Side-chain replacements in a nanobody against a bacterial HD domain-containing protein

The target is a bacterial HD domain-containing protein: MEAPGTFHHSLIVANLAEKVAQELGANPLLSKVGALYHDIGKTKRPAFFIENQRGENPHDKISPNLSTLIVHSHVKDGLELAQKYKLPEAIQNFIPEHQGTSLAAYFYHKAKQGEYGDSVDENDFRYPGPKPQSKETAILMVSDAVEATSRTLEKPTPIRIQSMVKKIISKCLEDGQFDECGLSFKELSVMADVLTQILTTMYHKRIEYPDAETNKINFDKKQNNFITRNLELKEGK

The starting nanobody, numbered sequentially like the target: QVQLQESGGGLVQPGGSLRLSCAASGSISSLFNVGWYRQPPGKQREWVATIFSSGYIMYADSVKGRFAISRDNAKNTVYLQMNDLKPEDTAVYYCNAGKSGGISWGQGTQVTVSS

This is the structural model for those sequences.
């Protein structure tokens, strides 16, 4: 498997997107399948995507502009693969729409801090779009971002997970990424609650079993809902 | 940096047709995508259609079946054929190019559909 972290990420995101779509009355099967394929373009240069990295970051050795080029190319490469394998149009649309016109913020700000920061053009760091055109592709945009960001939380308490989810949704809204997808403010609120609930359960389960079997736990089967006592194990040792 | 210039706008009756052109100063085959956007009077710019370097094409629901995007690599031009035009299609139409590491915009061309 050329990109094992990408595959694992896509499985988690597919479960998040399916559940959100179910709660909103959107299309859960479409959301799940679209999410499974959304990042197939990362198989071309897997080491440049954090979920596939083994401790070294090749972006540290190249300019922010080249880093942005490489990261943006997963959309192009994904569409090429999706057309090669003749995926349905509805599934292919998830590939460009999941990034919309969002900013590669880390690389943009890194470039702004450089020698020629005053001449940096924000447009050089934005995905080419289109913005999400459906509820399902907007759900994927958020689910993708919250899954990736949740892995960076040092102590993923329920409050910190909720704050992170709300912040991501608010930033997408402020950036205009929801302008064309048809989500209402009520639906954004429901999405925040559902994502927070699933992620909290997922991290509560990891805390319960820090030393063993964490890779074997099926997230869909954690029924184990957890008791609050187990939150103490998240501190590691 | 690719420069883009739109042309082909104008005044047309409802039900009529126009063809917009987006001419590029550089090779369009090297771009990730070329898209058409429009800004109706008093509204935000909205997406219309995109053609990707792979040949994949996407349309906004509001224009699907009426508009057709195409590309001529030899002429470095992307076209938007607009049929069955409606008053709500009145807007300034912009093309843009998604390239590795950025987006370039054209200057826009006015389309007015008036009964």
């Amino acid at each position: 498997m050329e990109a094992p972290g990408t595959f694992h990420h896509s499985l988690i995101v597919a479960n998040l997107a399916e559940k959100v779509a179910q709660e909103l009355g959107a299309n859960p099967l479409l959301s799940k399948v679209g999410a499974l394929y959304h990042d197939i373009g990362k198989t071309k240069r897997p080491a440049f995507f954090i979920e596939n990295q083994r401790g070294e970051n090749p972006h540290d050795k190249i300019s922010p502009n080249l880093s942005t080029l490489i990261v943006h190319s997963h959309v192009k490469d994904g569409l090429e693969l999706a057309q090669k394998y003749k995926l349905p149009e509805a599934i292919q649309n998830f590939i460009p729409e999941h990034q919309g016109t969002s900013l590669a913020a880390y690389f943009y700000h890194k470039a702004k801090q450089g020698e020629y920061g005053d001449s940096v053009d924000e447009n050089d760091f934005r995905y080419p779009g289109p913005k999400p055109q459906s509820k399902e592709t907007a759900i994927l945009m958020v689910s993708d971002a919250v899954e990736a960001t949740s892995r960076t939380l040092e102590k993923p308490t329920p409050i910190r997970i909720q704050s992170m989810v709300k912040k991501i949704i608010s930033k997408c809204l402020e950036d205009g990424q929801f302008d064309e997808c048809g989500l209402s403010f009520k639906e954004l609120s429901v999405m925040a609650d559902v994502l927070t609930q699933i992620l909290t359960t997922m991290y509560h389960k990891r805390i319960e079993y820090p030393d063993a079997e964490t890779n074997k736990i099926n997230f869909d089967k954690k029924q184990n809902n957890f008791i609050t006592r187990n939150l103490e194990l998240k501190e590691g040792k | 940096q690719v420069q883009l210039q739109e042309s082909g706008g104008g005044l047309v009756q409802p039900g009529g047709s126009l063809r917009l052109s987006c001419a590029a100063s550089g090779s369009i085959s090297s771009l990730f995508n070329v898209g058409w956007y429009r800004q109706p009077p008093g509204k935000q710019r909205e997406w219309v259609a995109t053609i990707f370097s792979s040949g994949y094409i996407m349309y906004a629901d509001s224009v699907k079946g009426r508009f057709a995007i195409s590309r001529d690599n030899a002429k470095n031009t992307v076209y938007l054929q607009m049929n069955d035009l409606k008053p709500e299609d009145t807007a300034v139409y912009y093309c843009n190019a998604g390239k590795s590491g950025g987006i370039s915009w054209g200057q826009g061309t006015q389309v007015t559909v008036s009964s």

All structures and binding changes here are computed, not measured.

Variant 1. Gly101Lys and Ile103Gln alter the binder's CDR3, where Gly101 grazes the target's Asp124 and Ile103 brushes Asn123 and Arg126 through Pro128. With both made, the binder is predicted to grip more loosely than the starting design. No reliable pose emerges, so the cause is unclear.

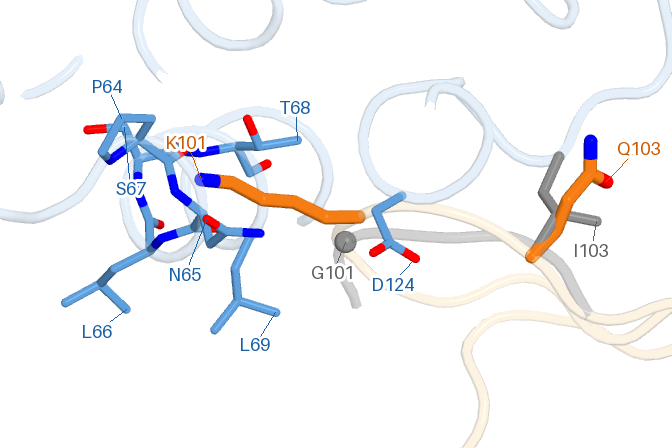
Gly101Lys and Ile103Gln overlaid on the earlier pose near target Leu69 and Asp124, with old side chains gray, new ones orange and target residues blue. Here and below, any dashes link polar atoms that lie close in one sampled model; the discussion ignores those that don't recur across predictions.

Variant 2. Tyr56Phe in CDR2 comes with Lys99Arg in CDR3. Tyr56 rests against the target's Leu79, Gln83 and Gln92 and hydrogen-bonds to Asn93 and the Glu89 backbone, while Lys99 has no steady partner. Predicted engagement improves, making this the incumbent. Phe56 packs against Glu89, Gln92 and Asn93, and Arg99 forms a salt bridge with Asp124. The binder's Ser54 trades its Gln83 hydrogen bond for contact with Leu79. Arginine's broad charged tip plausibly outweighs the lost bonds, though neither replacement is tested alone.

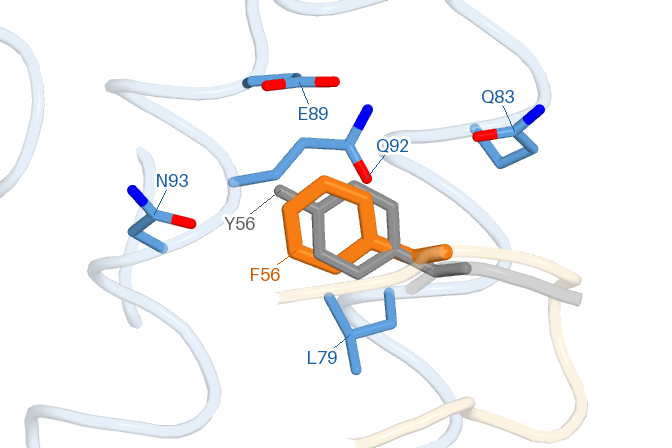
Tyr56Phe with target Leu79, Gln83, Glu89, Gln92 and Asn93.

Variant 3. Ser54Lys replaces a CDR2 residue lying against the target's Leu79 and Glu80, and Arg99His replaces Asp124's partner. The complex is expected to form far less readily than the incumbent's, and it cannot be modelled with confidence. Shorter, mostly neutral histidine probably cannot keep the salt bridge, and lysine may crowd position 54.

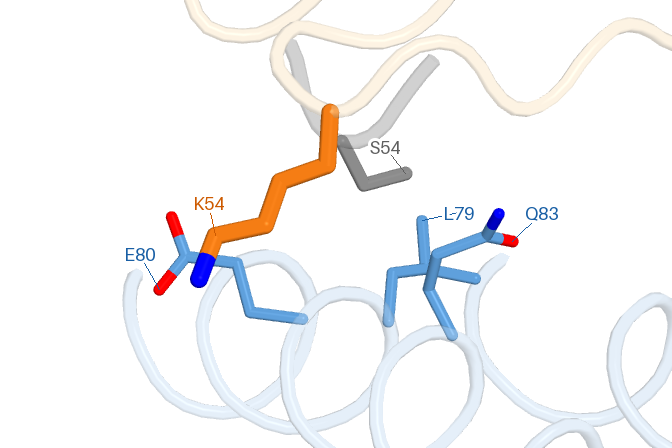
Ser54Lys overlaid on the earlier pose beside target Leu79, Glu80 and Gln83.

Variant 4. Phe52Val changes the CDR2 ring that sits on the target's Leu79 and Pro96. Gly101Asn changes a residue skimming Leu69, Asp124 and Phe125. For predicted binding, the pair is very harmful, leaving no dependable pose. Valine may be too short to cover that hydrophobic patch.

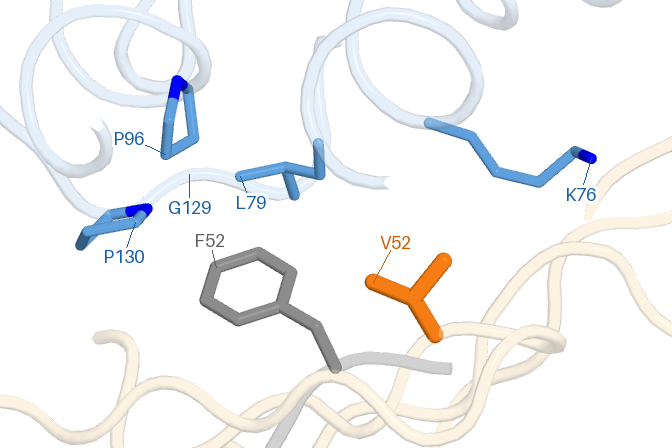
Phe52Val with target Leu79 and Pro96.

Variant 5. Phe32Leu and Asn33Asp are in CDR1, where Phe32 leans on the target's Lys76 and Asn33 on Pro128. The change badly hurts modelled binding, and the binder's placement becomes uncertain. Losing an aromatic face or putting a charge against proline could each be costly.

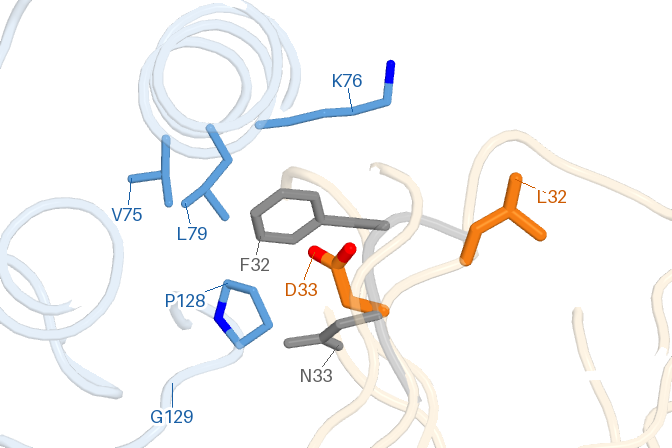
Phe32Leu and Asn33Asp overlaid on the earlier pose near target Lys76 and Pro128.

Variant 6. Phe52Val, again at the target's Leu79 and Pro96, is paired with Ser53Tyr, whose serine just reaches Lys76 and Glu80. The predicted grip is far looser than the incumbent's, with no credible pose. Valine is the shared suspect with variant 4, but tyrosine's bulk may also matter.

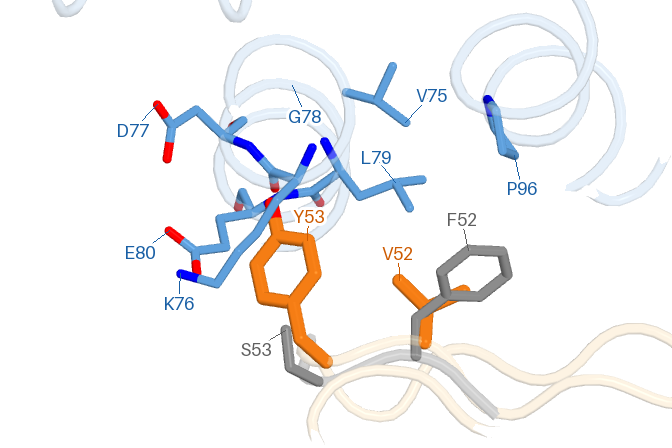
Phe52Val and Ser53Tyr overlaid on the earlier pose near target Lys76, Leu79, Glu80 and Pro96.

Variant 7. Phe52Met and Ser54Arg replace residues that both touch the target's Leu79, with Phe52 also on Pro96 and Ser54 on Glu80. Computed engagement is sharply reduced, and no clear pose remains. Flexible methionine may be a poor substitute for a flat ring, and arginine may be too large despite the nearby acid.

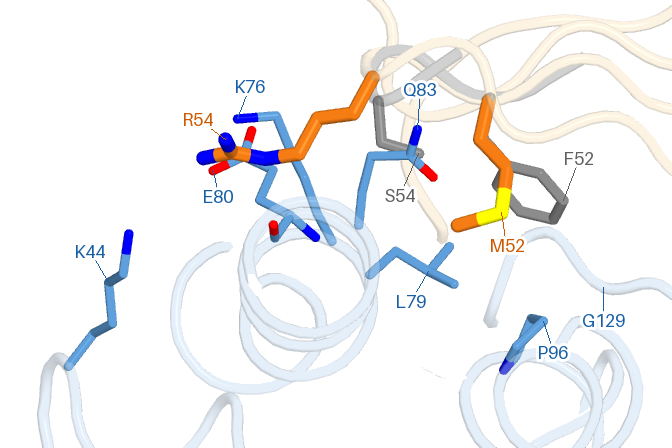
Phe52Met and Ser54Arg overlaid on the earlier pose near target Leu79, Glu80 and Pro96.

Variant 8. Arg99Asn replaces the arginine paired with the target's Asp124, and Gly101Ile replaces the glycine skimming Leu69, Asp124 and Phe125. The complex is predicted to form much less readily, in no definite arrangement. Asparagine cannot make a salt bridge, and branched isoleucine may strain the loop.

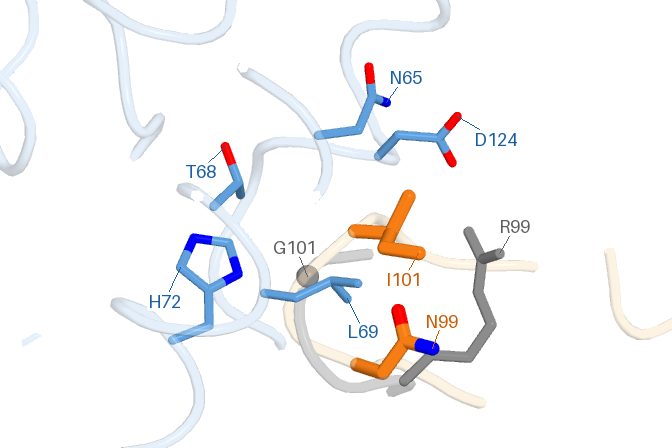
Arg99Asn and Gly101Ile overlaid on the earlier pose near target Leu69 and Asp124.

Variant 9. Phe52Tyr adds a hydroxyl to the ring on the target's Leu79 and Pro96, while Ser100Gly trims a CDR3 residue resting on Leu69. The pair is beneficial for predicted binding and becomes the incumbent. Tyr52 keeps both contacts and hydrogen-bonds to the Gly129 backbone, while Gly100 only brushes Thr68, Leu69 and His72. The binder's Ser54 loses contact with Leu79, and Phe56 with Asn93. The added hydrogen bond is a likely contributor, though glycine may help too.

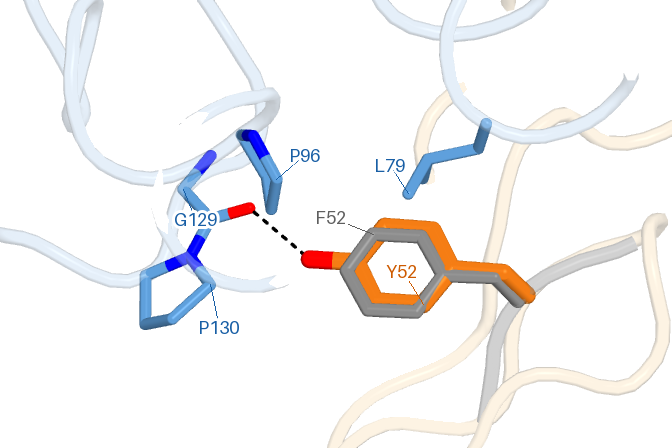
Phe52Tyr with target Leu79, Pro96, Gly129 and Pro130.

Variant 10. Asn33Arg and Ser53Tyr enlarge the residue on the target's Pro128 and the one grazing Lys76 and Glu80. This greatly hurts expected binding and yields no trustworthy pose. Either site may lack room.

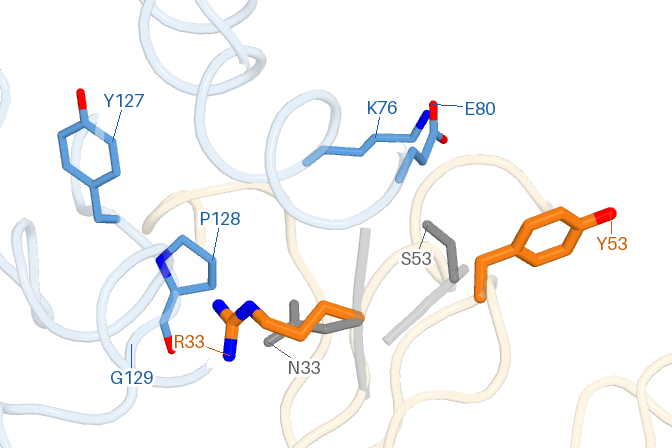
Asn33Arg and Ser53Tyr overlaid on the earlier pose near target Lys76, Glu80 and Pro128.

Variant 11. Tyr52Gly removes the side chain contacting the target's Leu79, Pro96 and Gly129. Gly102Val changes a CDR3 residue whose backbone hydrogen-bonds to that of Asp124. The binder is predicted to hold far more loosely than the incumbent, without a settled pose. Losing the ring probably leaves a gap, and valine may distort the backbone pairing.

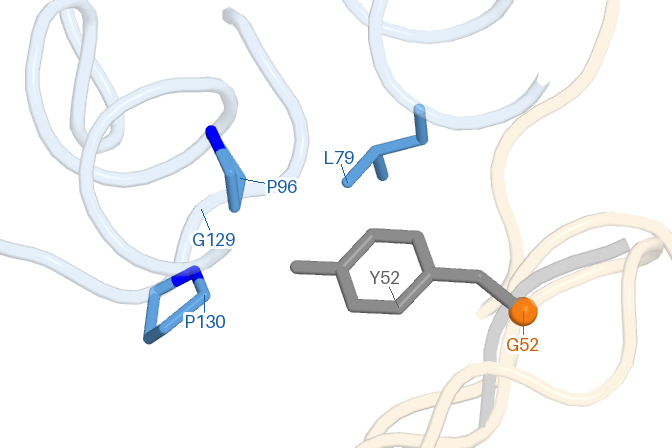
Tyr52Gly overlaid on the earlier pose near target Leu79, Pro96 and Gly129.

Variant 12. Ser54Thr and Gly55Ile are neighbors in CDR2. Ser54 touches the target's Glu80 and makes a backbone hydrogen bond with Gln83, which Gly55 barely reaches. Modelled engagement falls steeply. Thr54 keeps Glu80 but loses the hydrogen bond, and Ile55 still only grazes Gln83. These small shifts hardly explain the drop, though the turn may need glycine's flexibility.

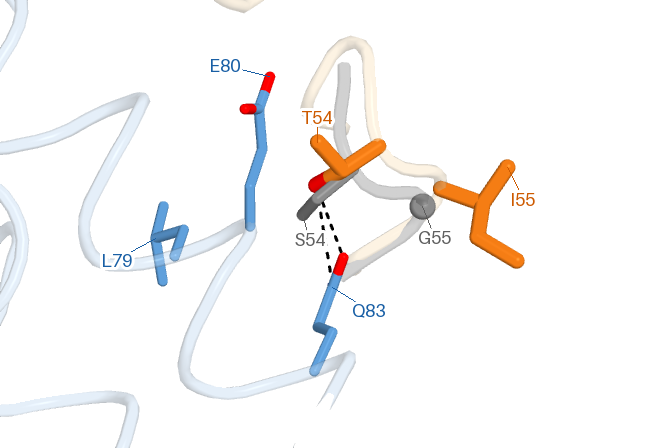
Ser54Thr and Gly55Ile with target Leu79, Glu80 and Gln83.

Variant 13. Ser54Phe, beside the target's Glu80 and Gln83, comes with Arg99His, at the Asp124 salt bridge. The complex is expected to form far less readily. Phe54 packs against Leu79, Glu80 and Gln83, and Phe56 gains Gln83, but Tyr52 leaves Pro96 and His99 merely brushes Leu69 and Asp124. The extra packing apparently cannot repay those losses.

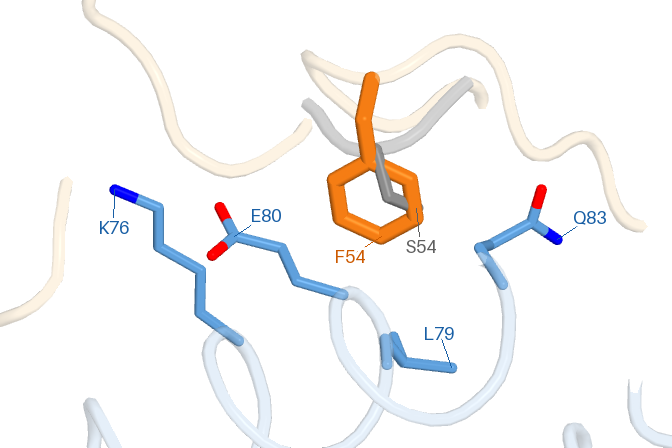
Ser54Phe with target Lys76, Leu79, Glu80 and Gln83.

Variant 14. Ser54Tyr again changes the residue at the target's Glu80 and Gln83, while Gly101Phe changes one skimming Thr68, Leu69, His72 and Asp124. The pair is strongly harmful to predicted binding and gives no convincing pose. Both positions may favor small residues.

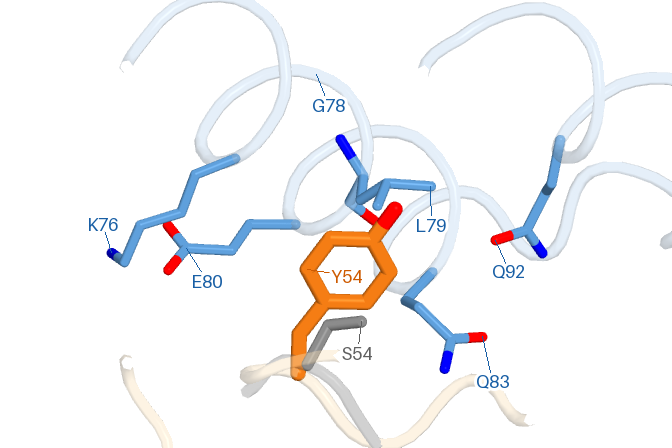
Ser54Tyr overlaid on the earlier pose near target Leu79, Glu80 and Gln83.

Variant 15. Asn33Ser shortens the residue on the target's Pro128, and Ile57Leu changes a CDR2 residue barely reaching Glu89. The change greatly helps predicted binding and is kept. Ser33 only grazes Pro128, and Leu57 still just brushes Glu89. Elsewhere, the binder's Phe32 and Ser54 gain packing on Leu79, and Ile103 on Asn123. A smaller residue 33 may let the loops settle closer, but leucine's share is unknown.

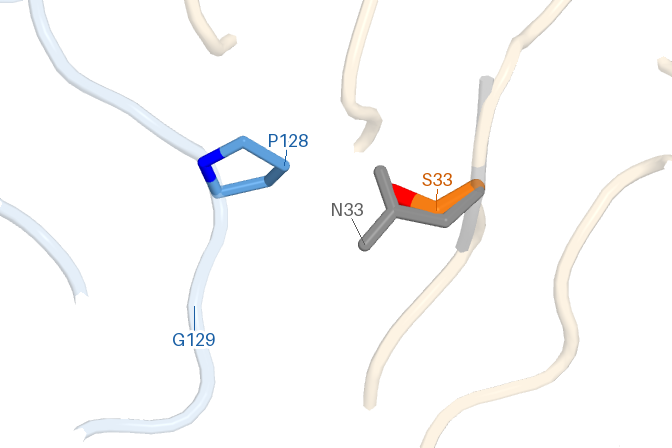
Asn33Ser with target Pro128 and Gly129.

Variant 15 is the best overall, with a confidently modelled interface and far better predicted binding than the start. It carries Asn33Ser, Phe52Tyr, Tyr56Phe, Ile57Leu, Lys99Arg and Ser100Gly: QVQLQESGGGLVQPGGSLRLSCAASGSISSLFSVGWYRQPPGKQREWVATIYSSGFLMYADSVKGRFAISRDNAKNTVYLQMNDLKPEDTAVYYCNAGRGGGISWGQGTQVTVSS

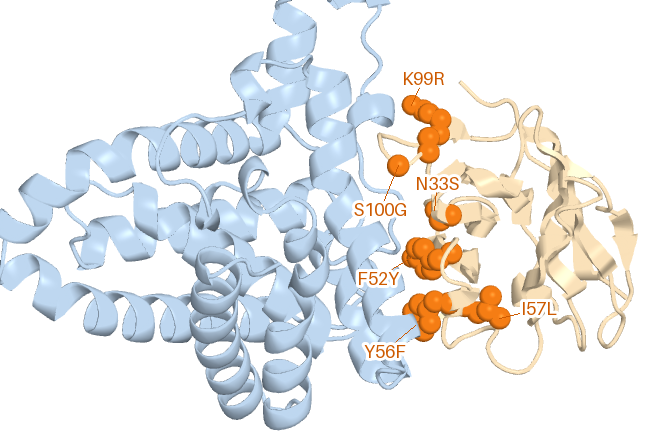
The final complex, with the target pale blue, the binder pale orange and side chains differing from the start as orange spheres.

The predictions favor aromatic rings around the target's Leu79. The binder's Phe32 also covers Val75, Lys76 and Pro128, Tyr52 reaches Pro96 and the Gly129 backbone, and Phe56 lies along Glu89, Gln92 and Asn93. In CDR3, they favor Arg99 for its salt bridge to Asp124, with hydrophobic Ile103 against Asn123 and Pro128. Binder residues Tyr37, Trp47 and Met58, never varied, add contacts around the target's Pro128 and Pro130.

Small residues are favored at binder positions 33, 53 to 55 and 100 to 102. Avoid bulk or charge there, removing the rings at 32 and 52, and replacing Arg99 with a shorter neutral residue. Since every replacement came in a pair, these single-position preferences remain inferences.